# An antibody Fv against a Paenibacillaceae carrier domain-containing protein

The starting design was an antibody Fv set against a patch of helices and loops on its target, a carrier domain-containing protein from Paenibacillaceae.

Target: MERNQEALKRRLVELAFEIAGEGELGEDQDYEVYLTSPLPELGVDSLTALELAVHLEREFGTRLEEQELTQIRTLEDIVRFVEAKGD

Starting design: VH: EVQLVESGAEVKKPGASVKVSCKASGYTFTDSFITWVRQAPGQGLEWMGWINADSGETNYAQRLQGRVTMTTDTSTSTAYMELRSLRSDDTAVYYCARINGELILKYGISFDPWGQGTLVTVSS VL: DIQMTQSPSSLSASVGDRVTITCRASQSISNFLNWYQQKPGKAPKLLISAASSLQSGVPSRFSGSGSGTDFTLTISSLQPDDFATYYCQQSNSRPYTFGQGTKLEIK

Predicted starting complex, target first:
Amino acid sequence: MERNQEALKRRLVELAFEIAGEGELGEDQDYEVYLTSPLPELGVDSLTALELAVHLEREFGTRLEEQELTQIRTLEDIVRFVEAKGD
Amino acid sequence: EVQLVESGAEVKKPGASVKVSCKASGYTFTDSFITWVRQAPGQGLEWMGWINADSGETNYAQRLQGRVTMTTDTSTSTAYMELRSLRSDDTAVYYCARINGELILKYGISFDPWGQGTLVTVSS
Amino acid sequence: DIQMTQSPSSLSASVGDRVTITCRASQSISNFLNWYQQKPGKAPKLLISAASSLQSGVPSRFSGSGSGTDFTLTISSLQPDDFATYYCQQSNSRPYTFGQGTKLEIK
């Protein structure tokens, strides 16, 4: 369970780089700053956040409801919603 | 204007502790991490760790683990760094800096701005 | 830890000179490389992030290049205000390590 959570966190940051970034997340896993920064400071607008949600559903089978999407301030919030739904 | 203003210089004896403050202004304090970097006289820069100003989550450089504590007070927009069990080789200027929070997926992590620095002198 | 090695450690140059400072990482850091300028008694000042992105208010005579392990800071025409110590810093992996610095002095 905790190992799956860490994989989800890293993958979400990797997706954010793929969709909205210029570089790649380093292999040594310094994803914490990216995971917990407010989405505007990351450079993730509402369209990008929606793209992330689509990728999450495709990869993890987790659909975020419209109300949940409005509550997301950070990538970590997405992780929390995915975990709350995953069994 | 984003500003970080640190507390004044300190003189300490070996074995004591020091707590340096870093007051932030000009941005939403809880939106960014605060990082600490020190510089011994005539030497280069050493990263000490960071604190998430929102959650209080910290990460410390391994060489300082067990001796350093970083905290924040969001009501005063102030970060603190405490270094315990001081040794003479802890004599340094201690800087706080904001981890730059503008489009970091594009520009990466960098430190901007920096506080003016706090000289801590540890002498026996 | 990722070791950052700058070259040269010190450099003497004249106003108007083209100056090049290099920084080598012990393993790939992609483009997560920053350059800072520090004058005596002052805090470091961020010049360049992401290897080549010039910070607002930094003169256009400063430029950065490189990726992977080899990086360069260039000052195209040295001005009196540019005499300082320059540090590279990787932000790929904790601990965020700095190069040992390059002191740029007036000739």
């Amino acid at each position: 369970m905790e190992r799956n959570q860490e994989a989800l966190k890293r993958r979400l940051v990797e997706l954010a780089f793929e969709i909205a970034g210029e570089g790649e997340l380093g292999e040594d896993q310094d994803y914490e700053v990216y995971l917990t920064s407010p989405l505007p400071e990351l450079g993730v607008d509402s369209l990008t956040a929606l793209e992330l949600a689509v990728h999450l559903e495709r990869e993890f089978g987790t659909r975020l409801e419209e109300q949940e999407l409005t509550q997301i301030r950070t990538l970590e919030d997405i992780v929390r919603f995915v975990e709350a739904k995953g069994d | 204007e984003v500003q970080l203003v640190e507390s004044g210089a300190e003189v300490k004896k070996p074995g004591a502790s020091v707590k340096v403050s870093c007051k932030a202004s000009g941005y939403t304090f809880t939106d960014s991490f605060i990082t600490w970097v020190r510089q011994a006289p005539g030497q280069g820069l050493e990263w000490m760790g960071w604190i998430n100003a929102d959650s209080g989550e910290t990460n410390y450089a391994q060489r300082l683990q067990g001796r350093v504590t970083m905290t924040t007070d969001t009501s005063t927009s102030t970060a603190y760094m405490e270094l315990r069990s001081l040794r003479s080789d802890d004599t340094a200027v201690y800087y706080c800096a904001r981890i730059n929070g503008e489009l970091i997926l594009k520009y990466g992590i960098s430190f901007d701005p920096w506080g003016q620095g706090t000289l801590v002198t540890v002498s026996s | 830890d990722i070791q950052m090695t700058q070259s040269p450690s010190s450099l003497s140059a004249s106003v108007g000179d083209r100056v090049t400072i290099t920084c080598r990482a012990s393993q790939s850091i992609s483009n997560f490389l920053n350059w800072y300028q520090q004058k005596p008694g002052k805090a470091p000042k961020l010049l360049i992030s992401a290897a080549s992105s010039l910070q607002s208010g930094v003169p256009s005579r400063f430029s950065g290049s490189g990726s992977g392990t080899d990086f360069t800071l260039t000052i195209s025409s040295l001005q009196p205000d540019d005499f300082a110590t320059y540090y590279c810093q990787q932000s790929n992996s904790r601990p965020y390590t700095f190069g040992q610095g390059t002191k740029l002095e007036i000739k």

Every structure and outcome here came from prediction rather than measurement. Numbering runs sequentially along each chain, not by an antibody scheme, and antibody residues are marked heavy or light.

CDR-H3 covered a largely hydrophobic surface. Heavy I104 lay against target Y34 and L42, heavy L105 against target A16, F17 and L42, and heavy I109 against target V33 and Y34, while the loop's backbone hydrogen-bonded to that of target E22, E41 and L42. The surroundings were acidic. Light R94 formed a salt bridge with target D30, whereas heavy D31 and E57 sat near the like charges of target E41 and E32, respectively.

## The heavy-chain loops around target E32, E41 and L42

With heavy E57->D and heavy L105->Y, the variant was predicted to rank below the starting design as a binder. It could not be placed reliably, so its contacts were unknown. Aspartate kept the negative charge that had faced target E32, and tyrosine added bulk where leucine had met target A16, F17 and L42, but their effects could not be separated.

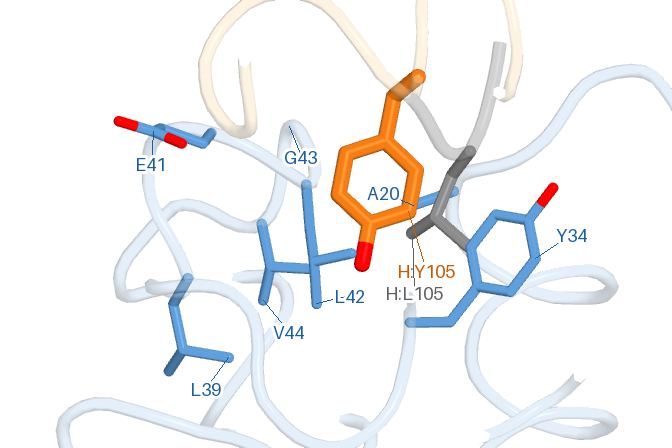
Heavy L105->Y laid onto the earlier pose near target A20, Y34 and L42, with the old side chain gray, the new one orange and target residues blue. In every panel, a dashed line is a polar contact in that particular model; a bond that most other predictions lack is treated as absent in the text.

According to the structural model, heavy E57->F decreased binding to the target. Phenylalanine removed the like charge near target E32, yet no dependable pose emerged. An aromatic ring may simply have been a poor neighbour for that acidic edge.

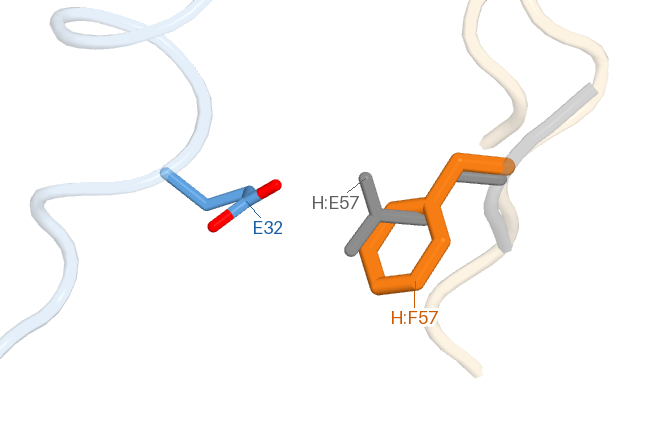
Heavy E57->F laid onto the earlier pose beside target E32.

In terms of predicted binding, heavy D31->L with light N31->K was a step backward. Heavy D31 had rested on target P38 near E41, while light N31 had no lasting contact. Making the antibody less negative might have suited an acidic target, but the variant's placement was too uncertain to explain the result.

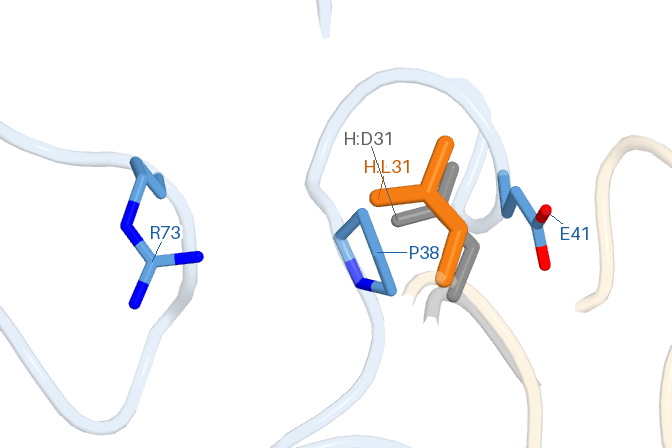
Heavy D31->L with target P38, E41 and R73.

The heavy L105->W change was predicted to hurt binding. Leucine had fitted against target A16, F17 and L42, and with tryptophan the model settled on no clear arrangement. The large, rigid indole was probably the wrong shape for this surface, despite being hydrophobic.

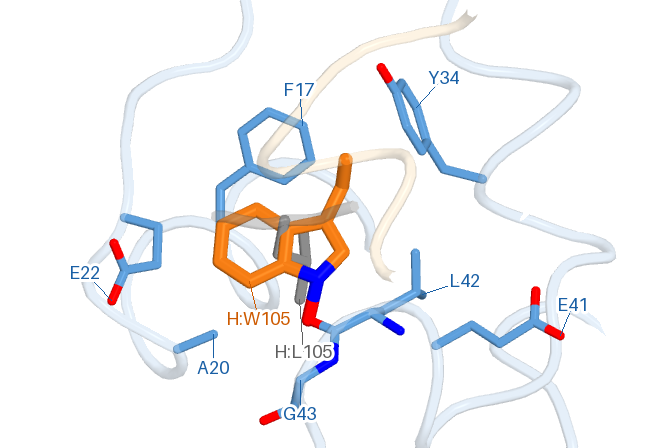
Heavy L105->W with target F17, A20, Y34 and L42.

Logged heavy L103->Y. Predicted affinity for the target: worsened. Leucine had engaged target E41 only backbone to backbone, and the tyrosine variant gave no trustworthy pose. A bulky ring here may have disturbed the seating of CDR-H3. The starting sequence remained the working design.

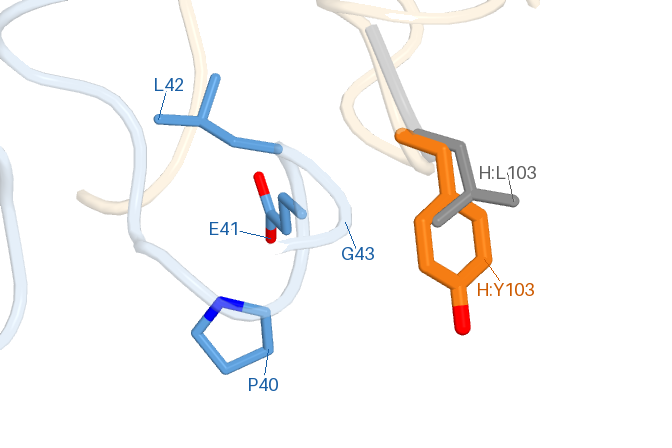
Heavy L103->Y with target P40, E41, L42 and G43.

With heavy F33->R, the variant was predicted to rank far above the working design. Phenylalanine had offered only nonpolar contact with target V33. Arginine formed a salt bridge with target E41, hydrogen-bonded to target S37 and the V33 backbone, and lay along target S37, P38 and E41. Its own backbone also bonded to target E41.

The interface shifted around it. Heavy D31, W50 and N52 gained contact with target P40, V33 and P38, respectively, while heavy I99 left target V33 and heavy L105 lost its backbone bonds to target E22 and L42. A long, positive hydrogen-bond donor apparently suited this acidic, polar stretch well enough to outweigh those losses. The substitution was carried forward.

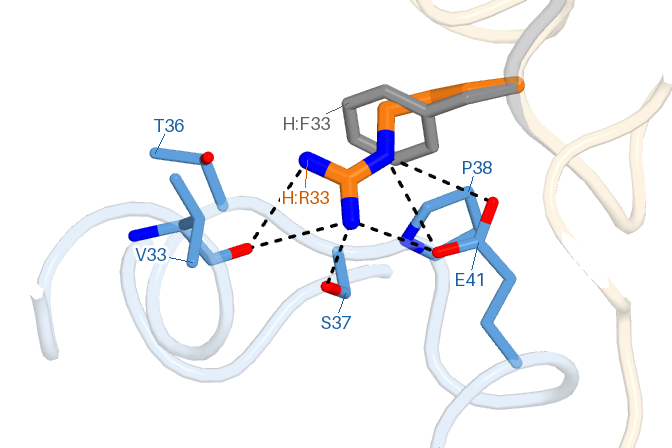
Heavy F33->R with target V33, S37, P38 and E41, the old binder laid onto the new pose.

## The target P38 loop and the surface under CDR-H3

According to the structural model, heavy D31->W with heavy L105->Y sharply decreased binding. Aspartate had rested against target P40, whereas tryptophan only grazed P38. Tyrosine kept target F17, Y34 and L42 and bonded to the G21 backbone, but gave up A16 and A20. Heavy R33 and I99 also lost their packing against target E41, as did heavy K106 against target E22. Added bulk may have displaced the loops, though neither substitution could be blamed alone.

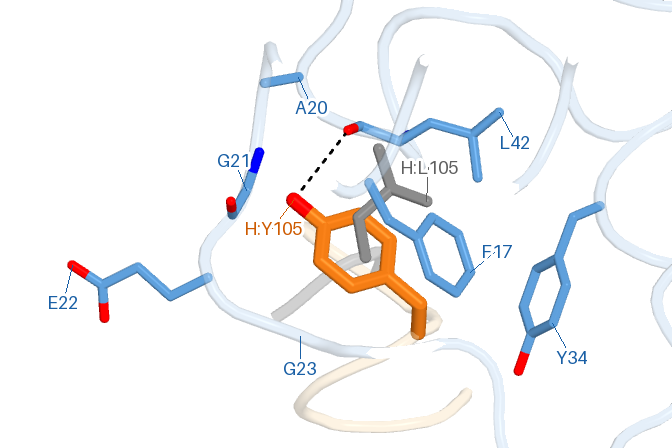
Heavy L105->Y with target F17, G21, Y34 and L42.

For predicted binding, heavy N52->P was a step down from the working design. Asparagine had touched target P38. Proline made no consistent contact, and heavy R33 lost its hold on that residue too. Proline's constrained backbone may have reshaped CDR-H2 enough to loosen this corner.

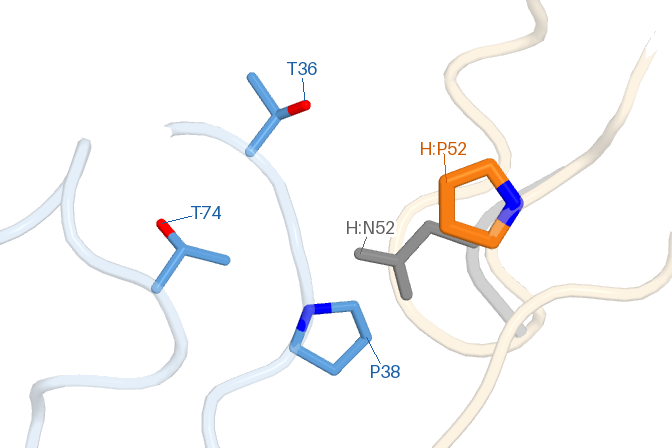
Heavy N52->P with target T36, P38 and T74.

The heavy I109->S change hurt modelled binding badly. Isoleucine had leaned on target V33, and the serine variant could not be positioned with confidence. A small polar side chain probably removed hydrophobic support for the interface, or for the shape of CDR-H3 itself.

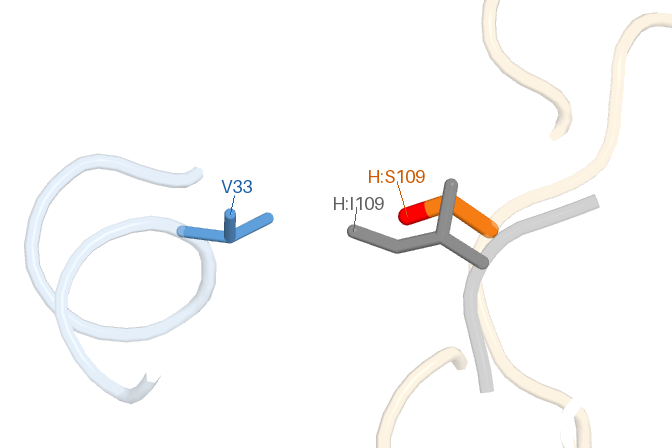
Heavy I109->S beside target V33.

Logged heavy L103->N. Computed affinity for the target: improved. In place of leucine's backbone bond to target E41, asparagine hydrogen-bonded to the backbone of target A20 and settled against L42 and G43. Where tyrosine had fared poorly, a compact amide seemed able both to fit and to use an available backbone partner. It joined heavy R33 in the working design.

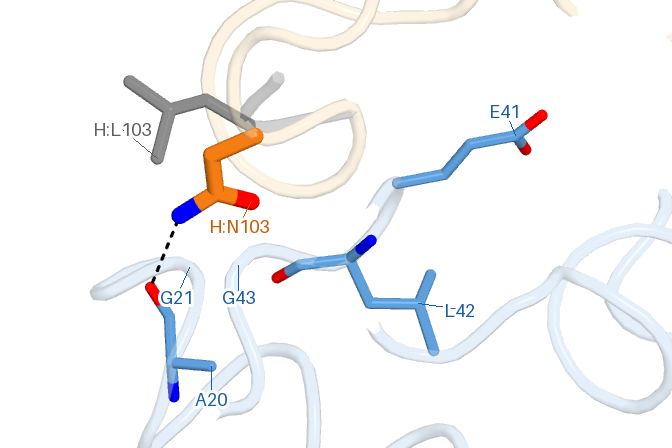
Heavy L103->N with target A20, E41, L42 and G43.

## CDR-H1 and the light-chain edge

With heavy S32->E and light Y96->R, the binder was expected to rank far below the working design. Serine had only brushed target P38 and E41, and glutamate put a negative charge beside E41. Light Y96 by now made just glancing contact with target V33, and arginine skimmed target D30 and V33 without a salt bridge. Heavy R33 lost its bond to the target V33 backbone, and heavy N52 lost target T36 and P38. Charge repulsion was a plausible cause, but the pair left it unproven.

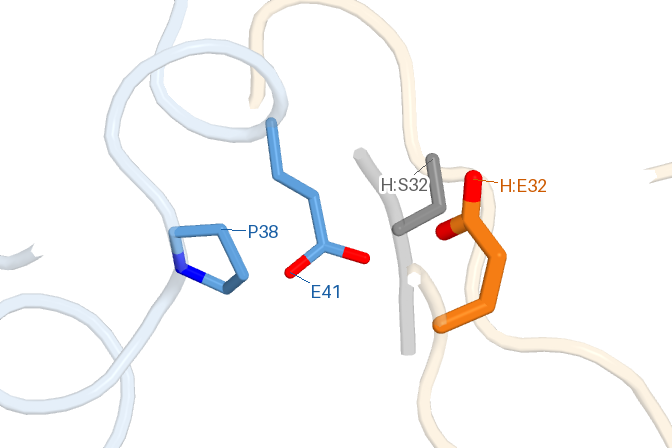
Heavy S32->E with target P38 and E41.

According to the structural model, light S93->Y left binding essentially unaffected. Serine had scarcely reached target D30, while tyrosine spread across D28, Q29 and D30. Meanwhile heavy N103 lost contact with target G43, and light R94 lost a salt bridge to target E32. Gains and losses may have cancelled, and the substitution was not kept.

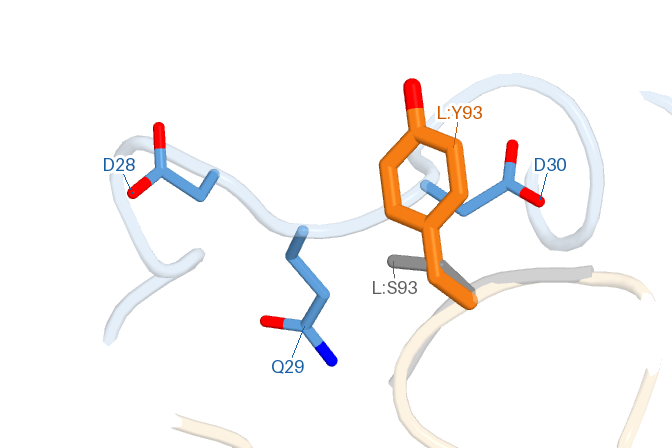
Light S93->Y with target D28, Q29 and D30.

In terms of predicted binding, light S30->N with light F32->Q was an improvement over the working design. Asparagine reached target G26, where serine had made no stable contact, and glutamine retained phenylalanine's contact with target Q29. Light N92 also gained a hydrogen bond to the target D28 backbone. Amides plausibly suited this polar loop, although the credit could not be divided. Both were carried forward.

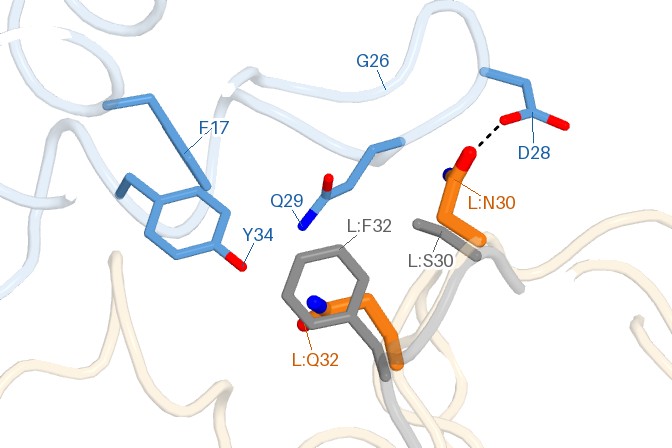
Light S30->N and light F32->Q with target F17, G26, D28 and Q29.

## The centre of the interface and the CDR-L1 rim

The heavy L105->N change hurt binding in the model. Leucine had contacted target A16, F17, Y34 and L42. Asparagine stayed against target F17 and L42 and bonded to the A16 and L42 backbones, but lost Y34. Heavy N103 traded its bond to target A20 for a backbone bond to E41, and heavy R33 lost its bond to target S37. The new hydrogen bonds apparently did not repay the loss of hydrophobic packing.

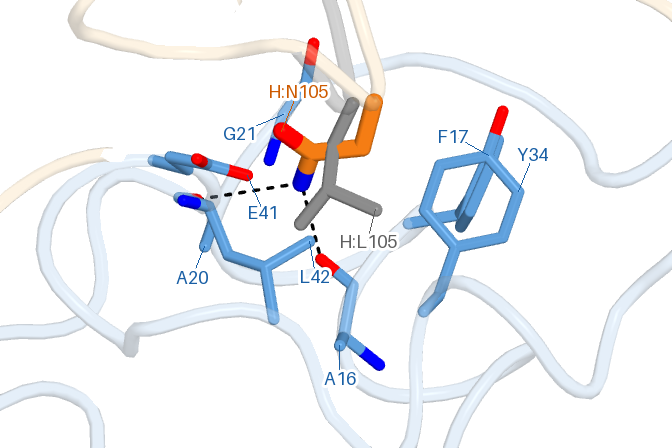
Heavy L105->N with target A16, F17, Y34 and L42.

Logged heavy R33->Y with heavy N103->S. Predicted affinity: worsened. Tyrosine touched target V33 and hydrogen-bonded to T36, but arginine's salt bridge to target E41 and its surrounding bonds were gone. Serine held target E41 through the backbone and lacked the bond to A20. Heavy N52 lost target T36 and P38, and heavy D31 again approached target E41. Heavy L105 regained a backbone bond to target L42, evidently too little to compensate. Each substitution's share of the decline was unknown.

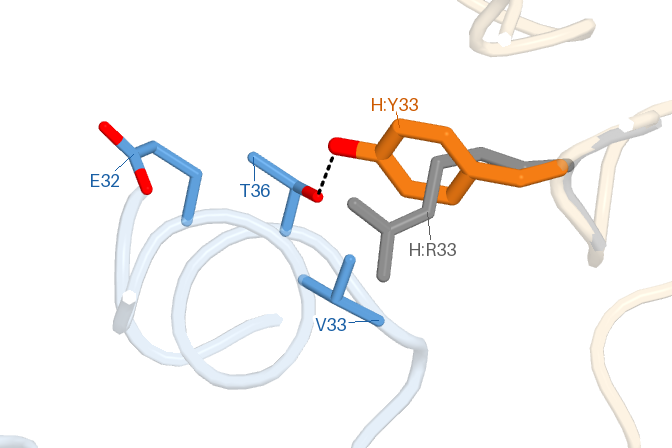
Heavy R33->Y with target E32, V33 and T36, the old binder laid onto the new pose.

With heavy L105->F, the variant was computed to rank below the working design. Phenylalanine kept all of leucine's partners and added target A20, and heavy K106 gained packing against target E22. However, heavy N103 lost its bond to target A20, heavy I109 left target Y34, and light R94 lost its backbone bond to target D30. The ring seemed to fit at its neighbours' expense. Together with tryptophan and asparagine, this suggested a site best filled by a medium-sized aliphatic side chain.

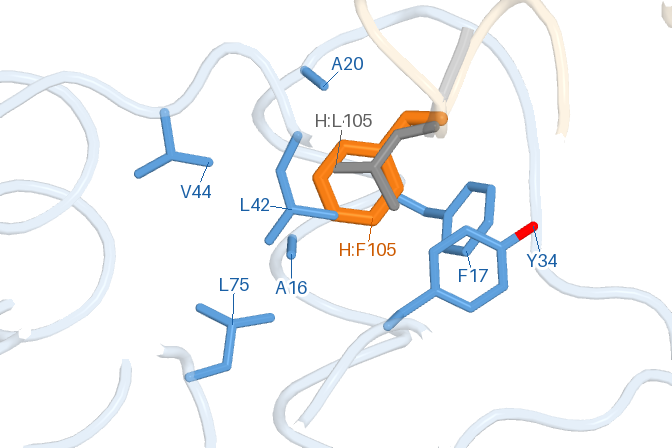
Heavy L105->F with target A16, F17, A20, Y34 and L42.

According to the structural model, light S28->R left binding about where it was. Neither serine nor arginine made a persistent contact, so the added positive charge probably lay too far from an acidic partner to matter. It was not kept.

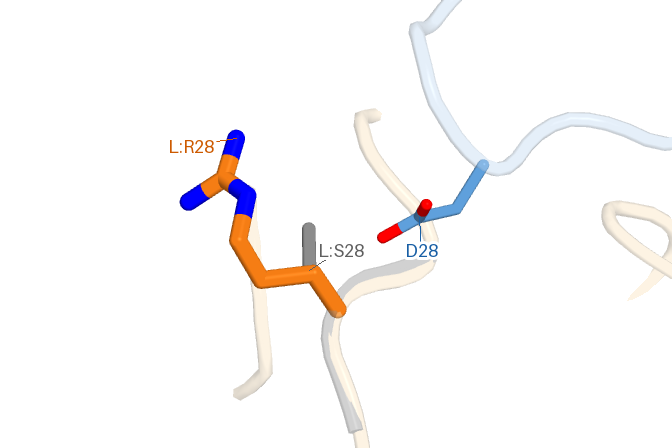
Light S28->R with target D28.

## The whole interface

The best design overall carried heavy F33->R, heavy L103->N, light S30->N and light F32->Q. It was predicted to bind far better than the start, and its interface was modelled with confidence.

Final design: VH: EVQLVESGAEVKKPGASVKVSCKASGYTFTDSRITWVRQAPGQGLEWMGWINADSGETNYAQRLQGRVTMTTDTSTSTAYMELRSLRSDDTAVYYCARINGENILKYGISFDPWGQGTLVTVSS VL: DIQMTQSPSSLSASVGDRVTITCRASQSINNQLNWYQQKPGKAPKLLISAASSLQSGVPSRFSGSGSGTDFTLTISSLQPDDFATYYCQQSNSRPYTFGQGTKLEIK

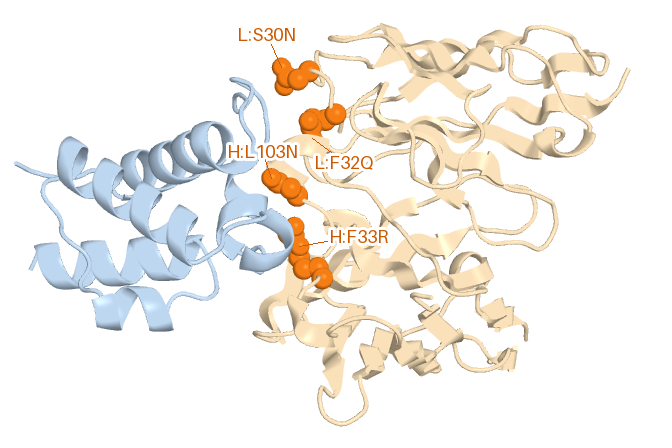
The final complex, with the target pale blue, the binder pale orange and side chains that differ from the start as orange spheres.

The predictions favored an aliphatic centre with well-placed polar groups around it. Heavy I104, L105 and I109 together covered target A16, F17, Y34 and L42. Beside them, heavy position 33 did best with an arginine that reached target E41, S37 and the V33 backbone, and heavy position 103 with a compact amide that reached the target A20 backbone. Heavy N52 supported the contact at target T36 and P38. On the light chain, the amide pair N30 and Q32 suited the target loop from G26 to Q29. Salt bridges completed the rim, joining light R94 to target D30 and E32, heavy K106 to target E22, and heavy D54 to target R73.

The predictions disfavored aromatic or polar replacements for heavy L105, the aromatic rings tried at heavy 57 and 103, proline at heavy 52 and serine at heavy 109. A new negative charge near target E41 was also suspect, though it was tested only in a pair. Extra contacts brought no predicted gain when neighbouring bonds paid too much for them, and added positive charge was favored only where it found a specific partner on this acidic target.